# Nanobody mutations against a Methylobacter DUF4398 protein

The target was a DUF4398 domain-containing protein from Methylobacter sp., possibly just one domain of it. The site was helical, with one stretch mixing polar, charged and nonpolar side chains and another lying further along the chain. The binder was a 112-residue nanobody.

Target sequence: MEFIMKNHRYHLIILFAVAIVSGCTTMPKNASLTEAHNSFNNARTNPDVTNLAALELKAADDALKKADAALEDEDDETVNQLAYLAKQQVAVAEETAKQKAAELAIAYSTAKRTQIQLHVRTAEADAAPNSNSRSHMLSKPNEE

Starting nanobody: EVQLVESGGGLVQAGGSLRLSCVASGITIEGILMAWYRQPPGNERDWVATIYEDTTTYADSVKGRFTVSRDNAKNTLYLQMNSLEPEDTATYYCWDHPRRIWGQGTLVTVSS

Predicted complex (target, then binder):
């Protein structure tokens, strides 16, 4: 029960912003829409999501804006449908970000290997003159 | 020691322009994903722009006004900000995605 009490502190802050029209507690509420907003807010704190899945996150935001408007019109069916869509779109953004983060990690690893190979090949070319190589090879590389 | 150091912030009038710099040390930024974020006073840090290789993407609120670029020889990321608005007032942060590093930020204030 303490967890429920702490969640109500957040709602009290929100209710304070709407006290004028019909009292602080009369703003229509929708649990699915609240969950969708929480999911979105959590996702946008993750740089993987904001950098790698910005389009997917924007789609969730657009759905949330439409759901908020439907809530003002008291169209509960539309609110529920758009809240569900927004939650699914947040999940898509989070999974897209995970996939792209893994792909980036592989790409950076591959690029580093290519740079090392190019450095080795350049060193081999310098040590193998003209045709080849005459001499220097190995023997001596750099001793320093 | 890897560091990102932003600079170029300051006070500018609405409609003006400013270029932010983010100098990286201890790492090479060529080709990696880097980003700019901003934190308006009293608000959360918001994404502004991303660059990865030659591809750039922008938040809708800055698209057409801001340009991210990088100079590999100077190991520096830039944010060119044009047509500045009071709503652009924030501390701007550079982000290195592979290493998960933030810079310390540079304050931009846009007065009306």

Numbering is sequential along each chain rather than following an antibody scheme. Every structure here, and every gain, loss or neutral effect, was computed rather than measured. Each variant was built on and compared with the baseline, meaning the best design up to that point.

## CDR1 and its surroundings

The first mutation was leucine 33 to asparagine, at a CDR1 residue that packed against target Asn51. Per the model, it probably lowered affinity sharply, and it was dropped. No reliable complex emerged. Asparagine is close to leucine in size, but its amide needs hydrogen-bond partners, so this position likely preferred a nonpolar group.

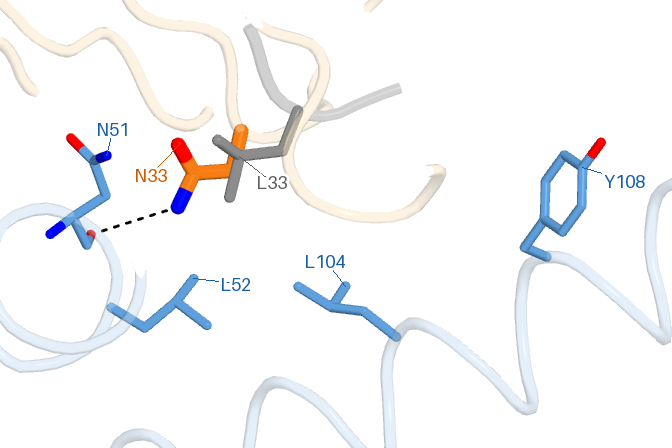
Leucine 33 to asparagine with target Asn51, Leu52, Leu104 and Tyr108; close-ups show the old side chain in gray, the new one in orange and target residues in blue. These views use one predicted model apiece and draw its polar contacts as dashes; the text counts only contacts that most of the models share.

Isoleucine 32 to threonine changed the neighboring residue, which had no consistent target contact. Predicted binding stayed about level, and the baseline stood. Thr32 only grazed target Tyr108, while binder His97 traded packing on target Asp48 for Leu104. Threonine was probably too short to add much.

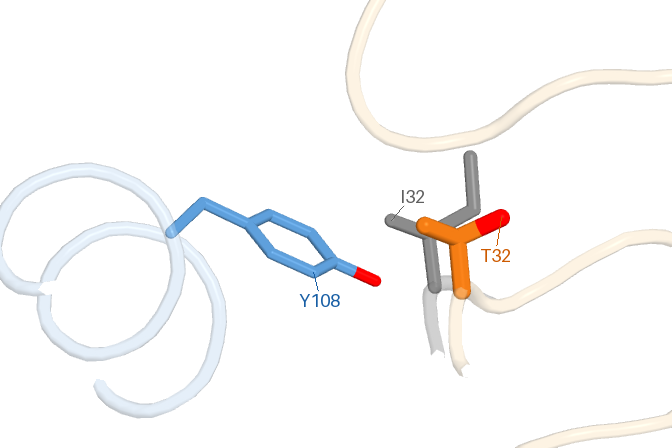
Isoleucine 32 to threonine with target Tyr108.

Next, isoleucine 32 to methionine was paired with threonine 55 to serine in CDR2. Neither original residue steadily touched the target. With both mutations, the nanobody was predicted to bind more strongly, and this became the baseline. Met32 packed against target Tyr108, while Ser55 stayed off the interface. Methionine's long, flexible side chain suits an aromatic ring and is the more plausible contributor, though it was not tested alone.

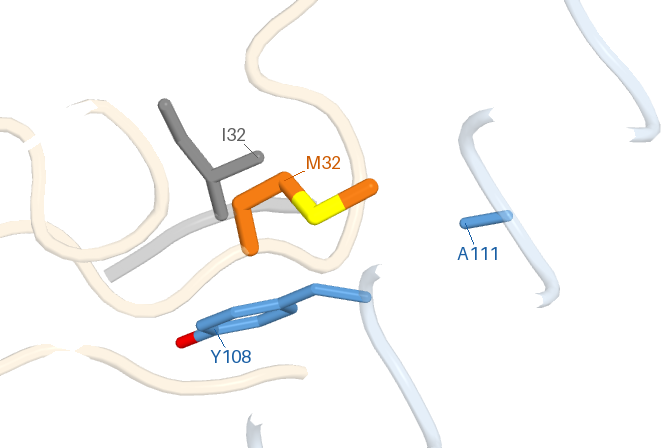
Isoleucine 32 to methionine with target Tyr108 and Ala111.

Glycine 31 to proline altered another CDR1 position without a steady contact. From what the model said, it likely enhanced binding, and it was carried forward. Pro31 made no lasting contact either, but binder Ile29 now packed on target Tyr108, Ala111 and Lys112. Proline restricts the backbone far more than glycine, so it may have held the loop in a shape that presented Ile29 to the helix.

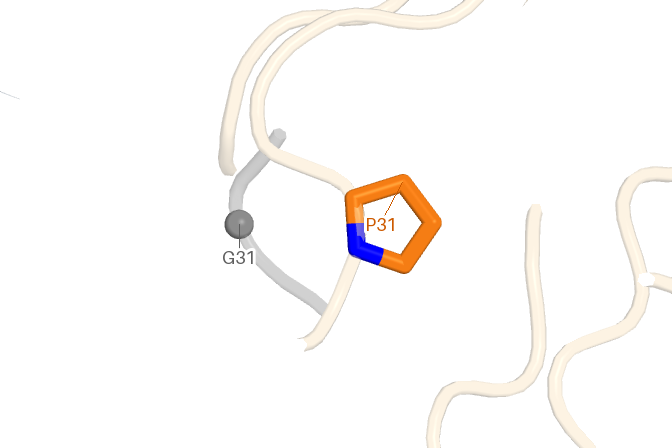
Glycine 31 to proline, with the old binder laid onto the new pose and no target residue close enough to draw.

## CDR2 and CDR3 at the target helices

Tyrosine 52 to serine came with arginine 99 to phenylalanine. In CDR2, Tyr52 had packed on target Leu104; in CDR3, Arg99 had packed on and hydrogen-bonded to target Tyr108. Per the model, the pair probably cut affinity severely, so it was discarded. The complex could not be placed with confidence. Serine lacks a ring to cover leucine, and phenylalanine cannot donate arginine's hydrogen bond; either could have mattered.

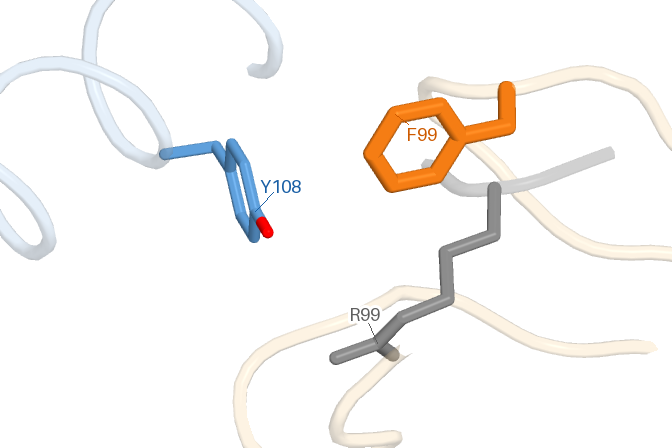
Arginine 99 to phenylalanine with target Tyr108.

Histidine 97 to proline replaced a CDR3 residue that packed on target Pro47, Asp48 and Leu104 and hydrogen-bonded to Asp48 and Asn51. Predicted binding went steeply downward, and histidine stayed. No dependable pose was found. Proline has no hydrogen-bond donor and could also have distorted the loop.

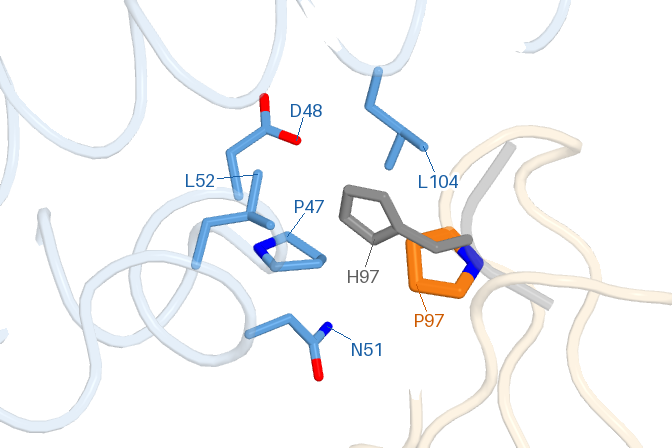
Histidine 97 to proline, laid onto the earlier pose, with target Pro47, Asp48, Asn51, Leu52 and Leu104.

Two CDR2 mutations followed, threonine 50 to isoleucine and tyrosine 52 to tryptophan. Binder Thr50 had hydrogen-bonded to and packed on target Asn51, while Tyr52 lay against target Leu104. Bearing both, the nanobody was expected to bind much less strongly, and neither was kept. Its position on the target was uncertain. Losing the threonine hydroxyl, fitting a larger ring, or both might have been responsible.

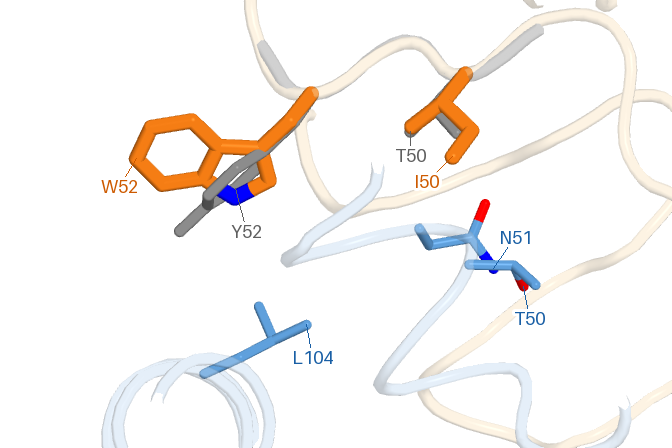
Threonine 50 to isoleucine and tyrosine 52 to tryptophan, laid onto the earlier pose, with target Thr50, Asn51 and Leu104.

## The Gln115 edge and the Leu104 and Asn51 contacts

Threonine 28 to isoleucine changed a CDR1 residue that just brushed target Gln115. The model suggested that it diminished binding, and the baseline remained. Ile28 had no steady contact. Binder Tyr37 gained packing on target Thr50, but Met32 lost target Ala107, and His97 and Arg99 lost their hydrogen bonds to target Asn51 and Tyr108. A hydroxyl may suit this polar edge better, though such a light contact hardly explains the distant changes.

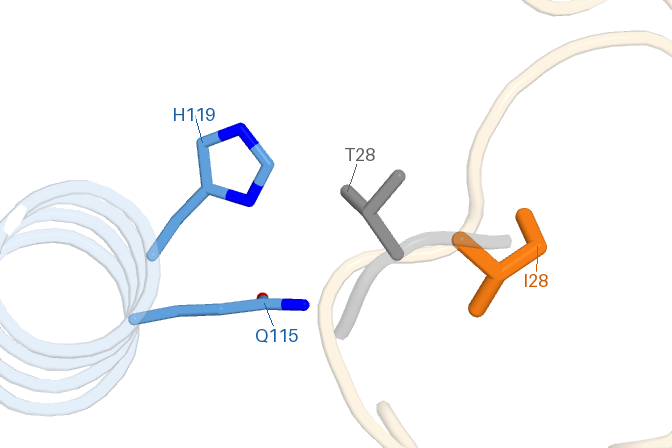
Threonine 28 to isoleucine with target Gln115 and His119.

Tyrosine 52 to asparagine replaced the ring resting on target Leu104. Per the model, this probably lowered affinity greatly, and it was rejected. Asn52 scarcely reached Leu104. Binder Tyr37 again picked up packing on target Thr50, and the His97 and Arg99 hydrogen bonds to target Asn51 and Tyr108 again disappeared. This single mutation suggested that a short polar side chain could not replace tyrosine's broad packing surface.

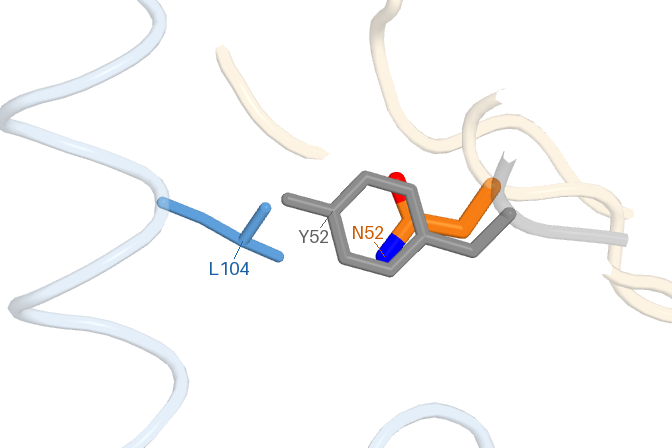
Tyrosine 52 to asparagine with target Leu104.

Threonine 50 to tyrosine was combined with arginine 99 to tyrosine, changing residues that packed on and hydrogen-bonded to target Asn51 and Tyr108, respectively. The computed effect on binding was strongly negative, so both were dropped. No trustworthy pose resulted. Tyrosine has a hydroxyl but holds it much farther out than threonine does, and may have crowded Asn51. The loss of arginine could also have contributed.

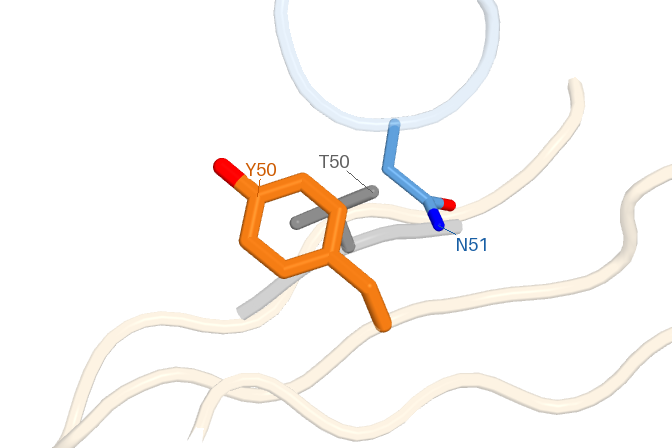
Threonine 50 to tyrosine with target Asn51.

## CDR1 packing and the Asp48 region

Isoleucine 29 to arginine came with histidine 97 to glutamine. Ile29 had packed along target Tyr108, Ala111, Lys112 and Gln115, and His97 had linked target Asp48 and Asn51 while touching Pro47 and Leu104. This variant was predicted to bind far less strongly and was set aside. Gln97 kept both hydrogen bonds and packed on target Leu52 and Leu104, though no longer on Pro47. Arg29 only skimmed Gln115, and binder Asp60 lost its packing on target Lys58. That made arginine the likelier problem, trading nonpolar packing for a positive charge near Lys112, but the effects were not separated.

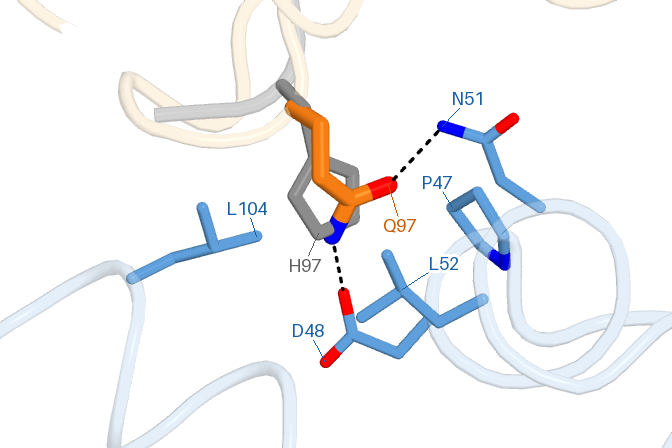
Histidine 97 to glutamine with target Pro47, Asp48, Asn51, Leu52 and Leu104.

Methionine 32 to glutamine was paired with leucine 33 to isoleucine. Met32 by now packed on target Leu104, Ala107 and Tyr108, and Leu33 on target Asn51, Leu52 and Leu104. From what the model said, the pair likely weakened binding badly, and it went no further. There was no credible docked structure. Glutamine would bring an amide to a largely nonpolar patch, while isoleucine's different branching might have fitted poorly.

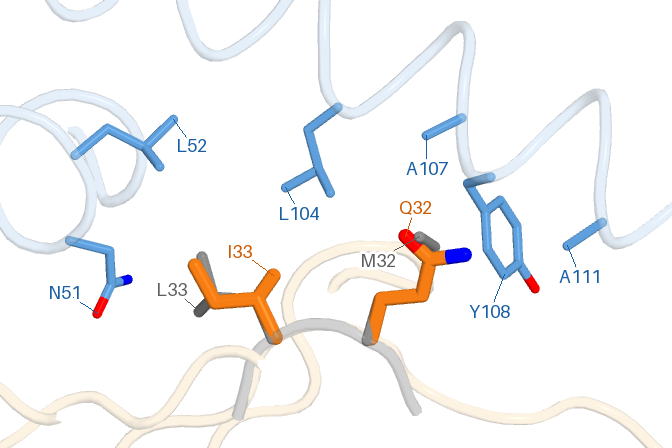
Methionine 32 to glutamine and leucine 33 to isoleucine, laid onto the earlier pose, with target Asn51, Leu52, Leu104, Ala107, Tyr108 and Ala111.

Leucine 33 to lysine and arginine 100 to histidine changed that same Leu33 contact and a CDR3 salt bridge to target Asp48. Per the model, affinity probably fell a long way, so the baseline held. The binding arrangement was unresolved. Lysine would put a charge beside the target's leucines, and histidine, shorter and mostly neutral, would be a poor partner for a salt bridge.

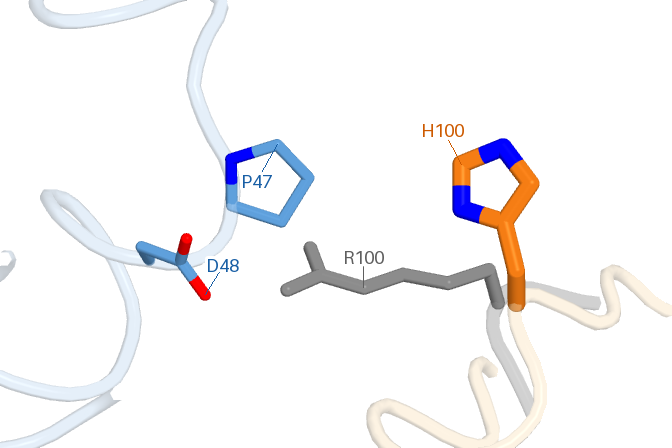
Arginine 100 to histidine, laid onto the earlier pose, with target Pro47 and Asp48.

Tryptophan 95 to asparagine accompanied arginine 100 to glutamate. Trp95 had packed on target Pro47, near Arg100's salt bridge to Asp48. The predicted trend in binding was sharply downward, and both original residues were retained. Again no convincing pose appeared. Asparagine removed an aromatic face well suited to proline, and glutamate would repel Asp48; the blame could not be divided.

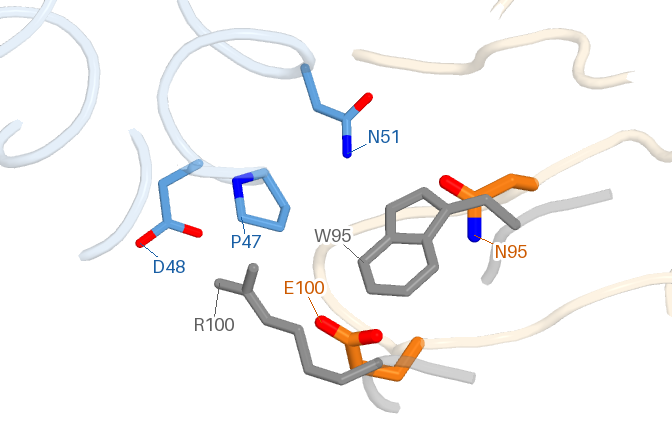
Tryptophan 95 to asparagine and arginine 100 to glutamate with target Pro47, Asp48 and Asn51.

## The Leu104 and Tyr108 face

Leucine 33 to valine was combined with proline 98 to valine. Leu33 had touched target Asn51, Leu52 and Leu104, and Pro98 in CDR3 had packed on target Tyr108. Carrying both, the nanobody was predicted to bind more strongly, and it became the baseline. Val33 kept the leucine contacts but left Asn51, while Val98 reached Leu104 as well as Tyr108.

Binder Thr57 gained packing on target Ala54, and Asp60 gained a salt bridge to target Lys65 while nearing the like-charged Asp61. His97 lost its Leu104 contact and Asn51 hydrogen bond, and Arg99 its hydrogen bond to Tyr108, so those bonds were apparently dispensable. The compact valines may have let the surfaces settle together differently, but neither can be credited alone.

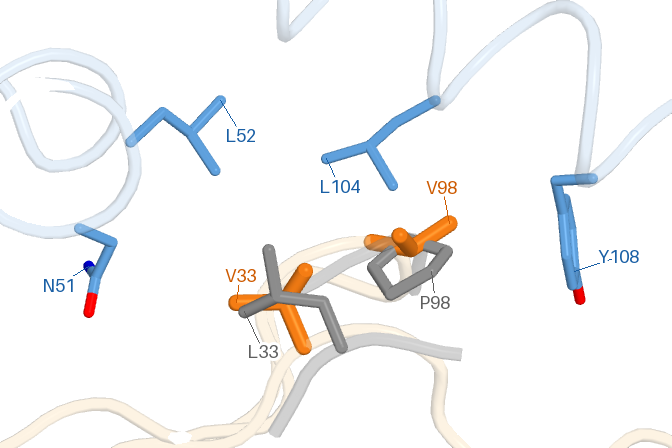
Leucine 33 to valine and proline 98 to valine with target Asn51, Leu52, Leu104 and Tyr108.

Isoleucine 29 to phenylalanine enlarged the side chain lying along target Tyr108, Ala111, Lys112 and Gln115. The model indicated essentially no effect on binding, so isoleucine stayed. Phe29 packed on the same residues, suggesting that this surface accepted either hydrophobic shape without rewarding extra bulk.

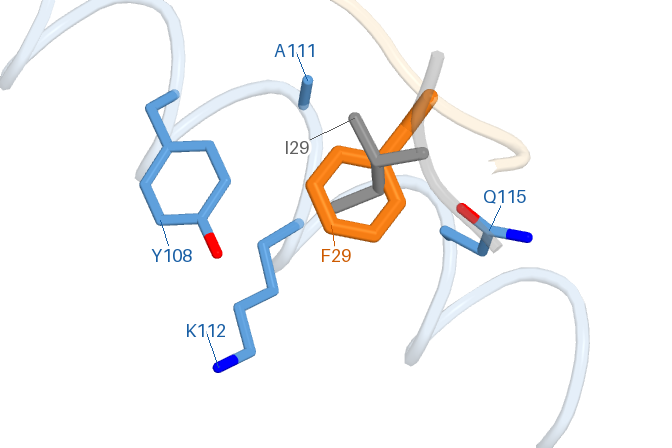
Isoleucine 29 to phenylalanine with target Tyr108, Ala111, Lys112 and Gln115.

## The resulting complex

The best design carried Pro31, Met32, Val33, Ser55 and Val98. It was predicted to bind far better than the starting nanobody, with a confidently modelled interface.

Final nanobody: EVQLVESGGGLVQAGGSLRLSCVASGITIEPMVMAWYRQPPGNERDWVATIYEDSTTYADSVKGRFTVSRDNAKNTLYLQMNSLEPEDTATYYCWDHVRRIWGQGTLVTVSS

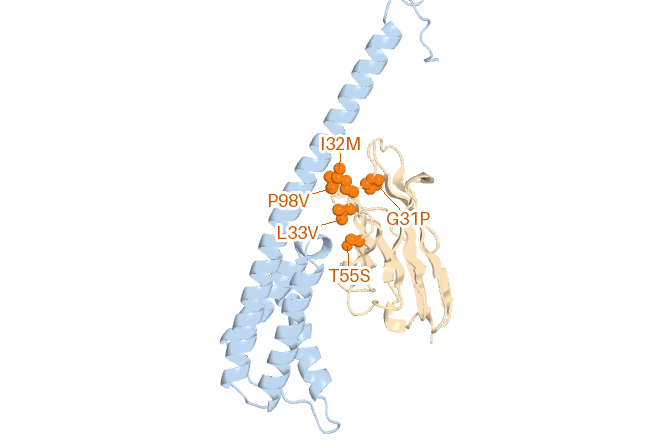
The final complex, with the target in pale blue, the binder in pale orange and side chains that differ from the start as orange spheres.

## What this target wants from a binder

The predictions favored nonpolar coverage of target Leu52, Leu104 and the helix face around Tyr108. On the binder, that meant isoleucine or phenylalanine at 29, methionine at 32, tyrosine at 52, and the jointly introduced valines at 33 and 98, with Arg99 also packing on Tyr108. Pro31 appeared to help indirectly, through loop shape.

The polar parts of the site called for matching partners. Binder Thr50, along with framework Tyr37 and Trp47, hydrogen-bonded to target Asn51, and Thr28 did so to target Gln115. His97 and the positive Arg100 engaged target Asp48, while Trp95 covered Pro47. Framework Asp60 paired with target Lys58 and Lys65, despite the nearby Asp61 and Asp62. The framework contacts were never mutated, so their importance was untested.

The clearest predicted things to avoid were asparagine at 33 or 52, proline at 97 and, less severely, isoleucine at 28. Paired mutations gave less direct warnings against positive charge at 29 or 33, glutamine at 32, larger residues at 50, aromatics at 99, and giving up Trp95 or the positive charge at 100.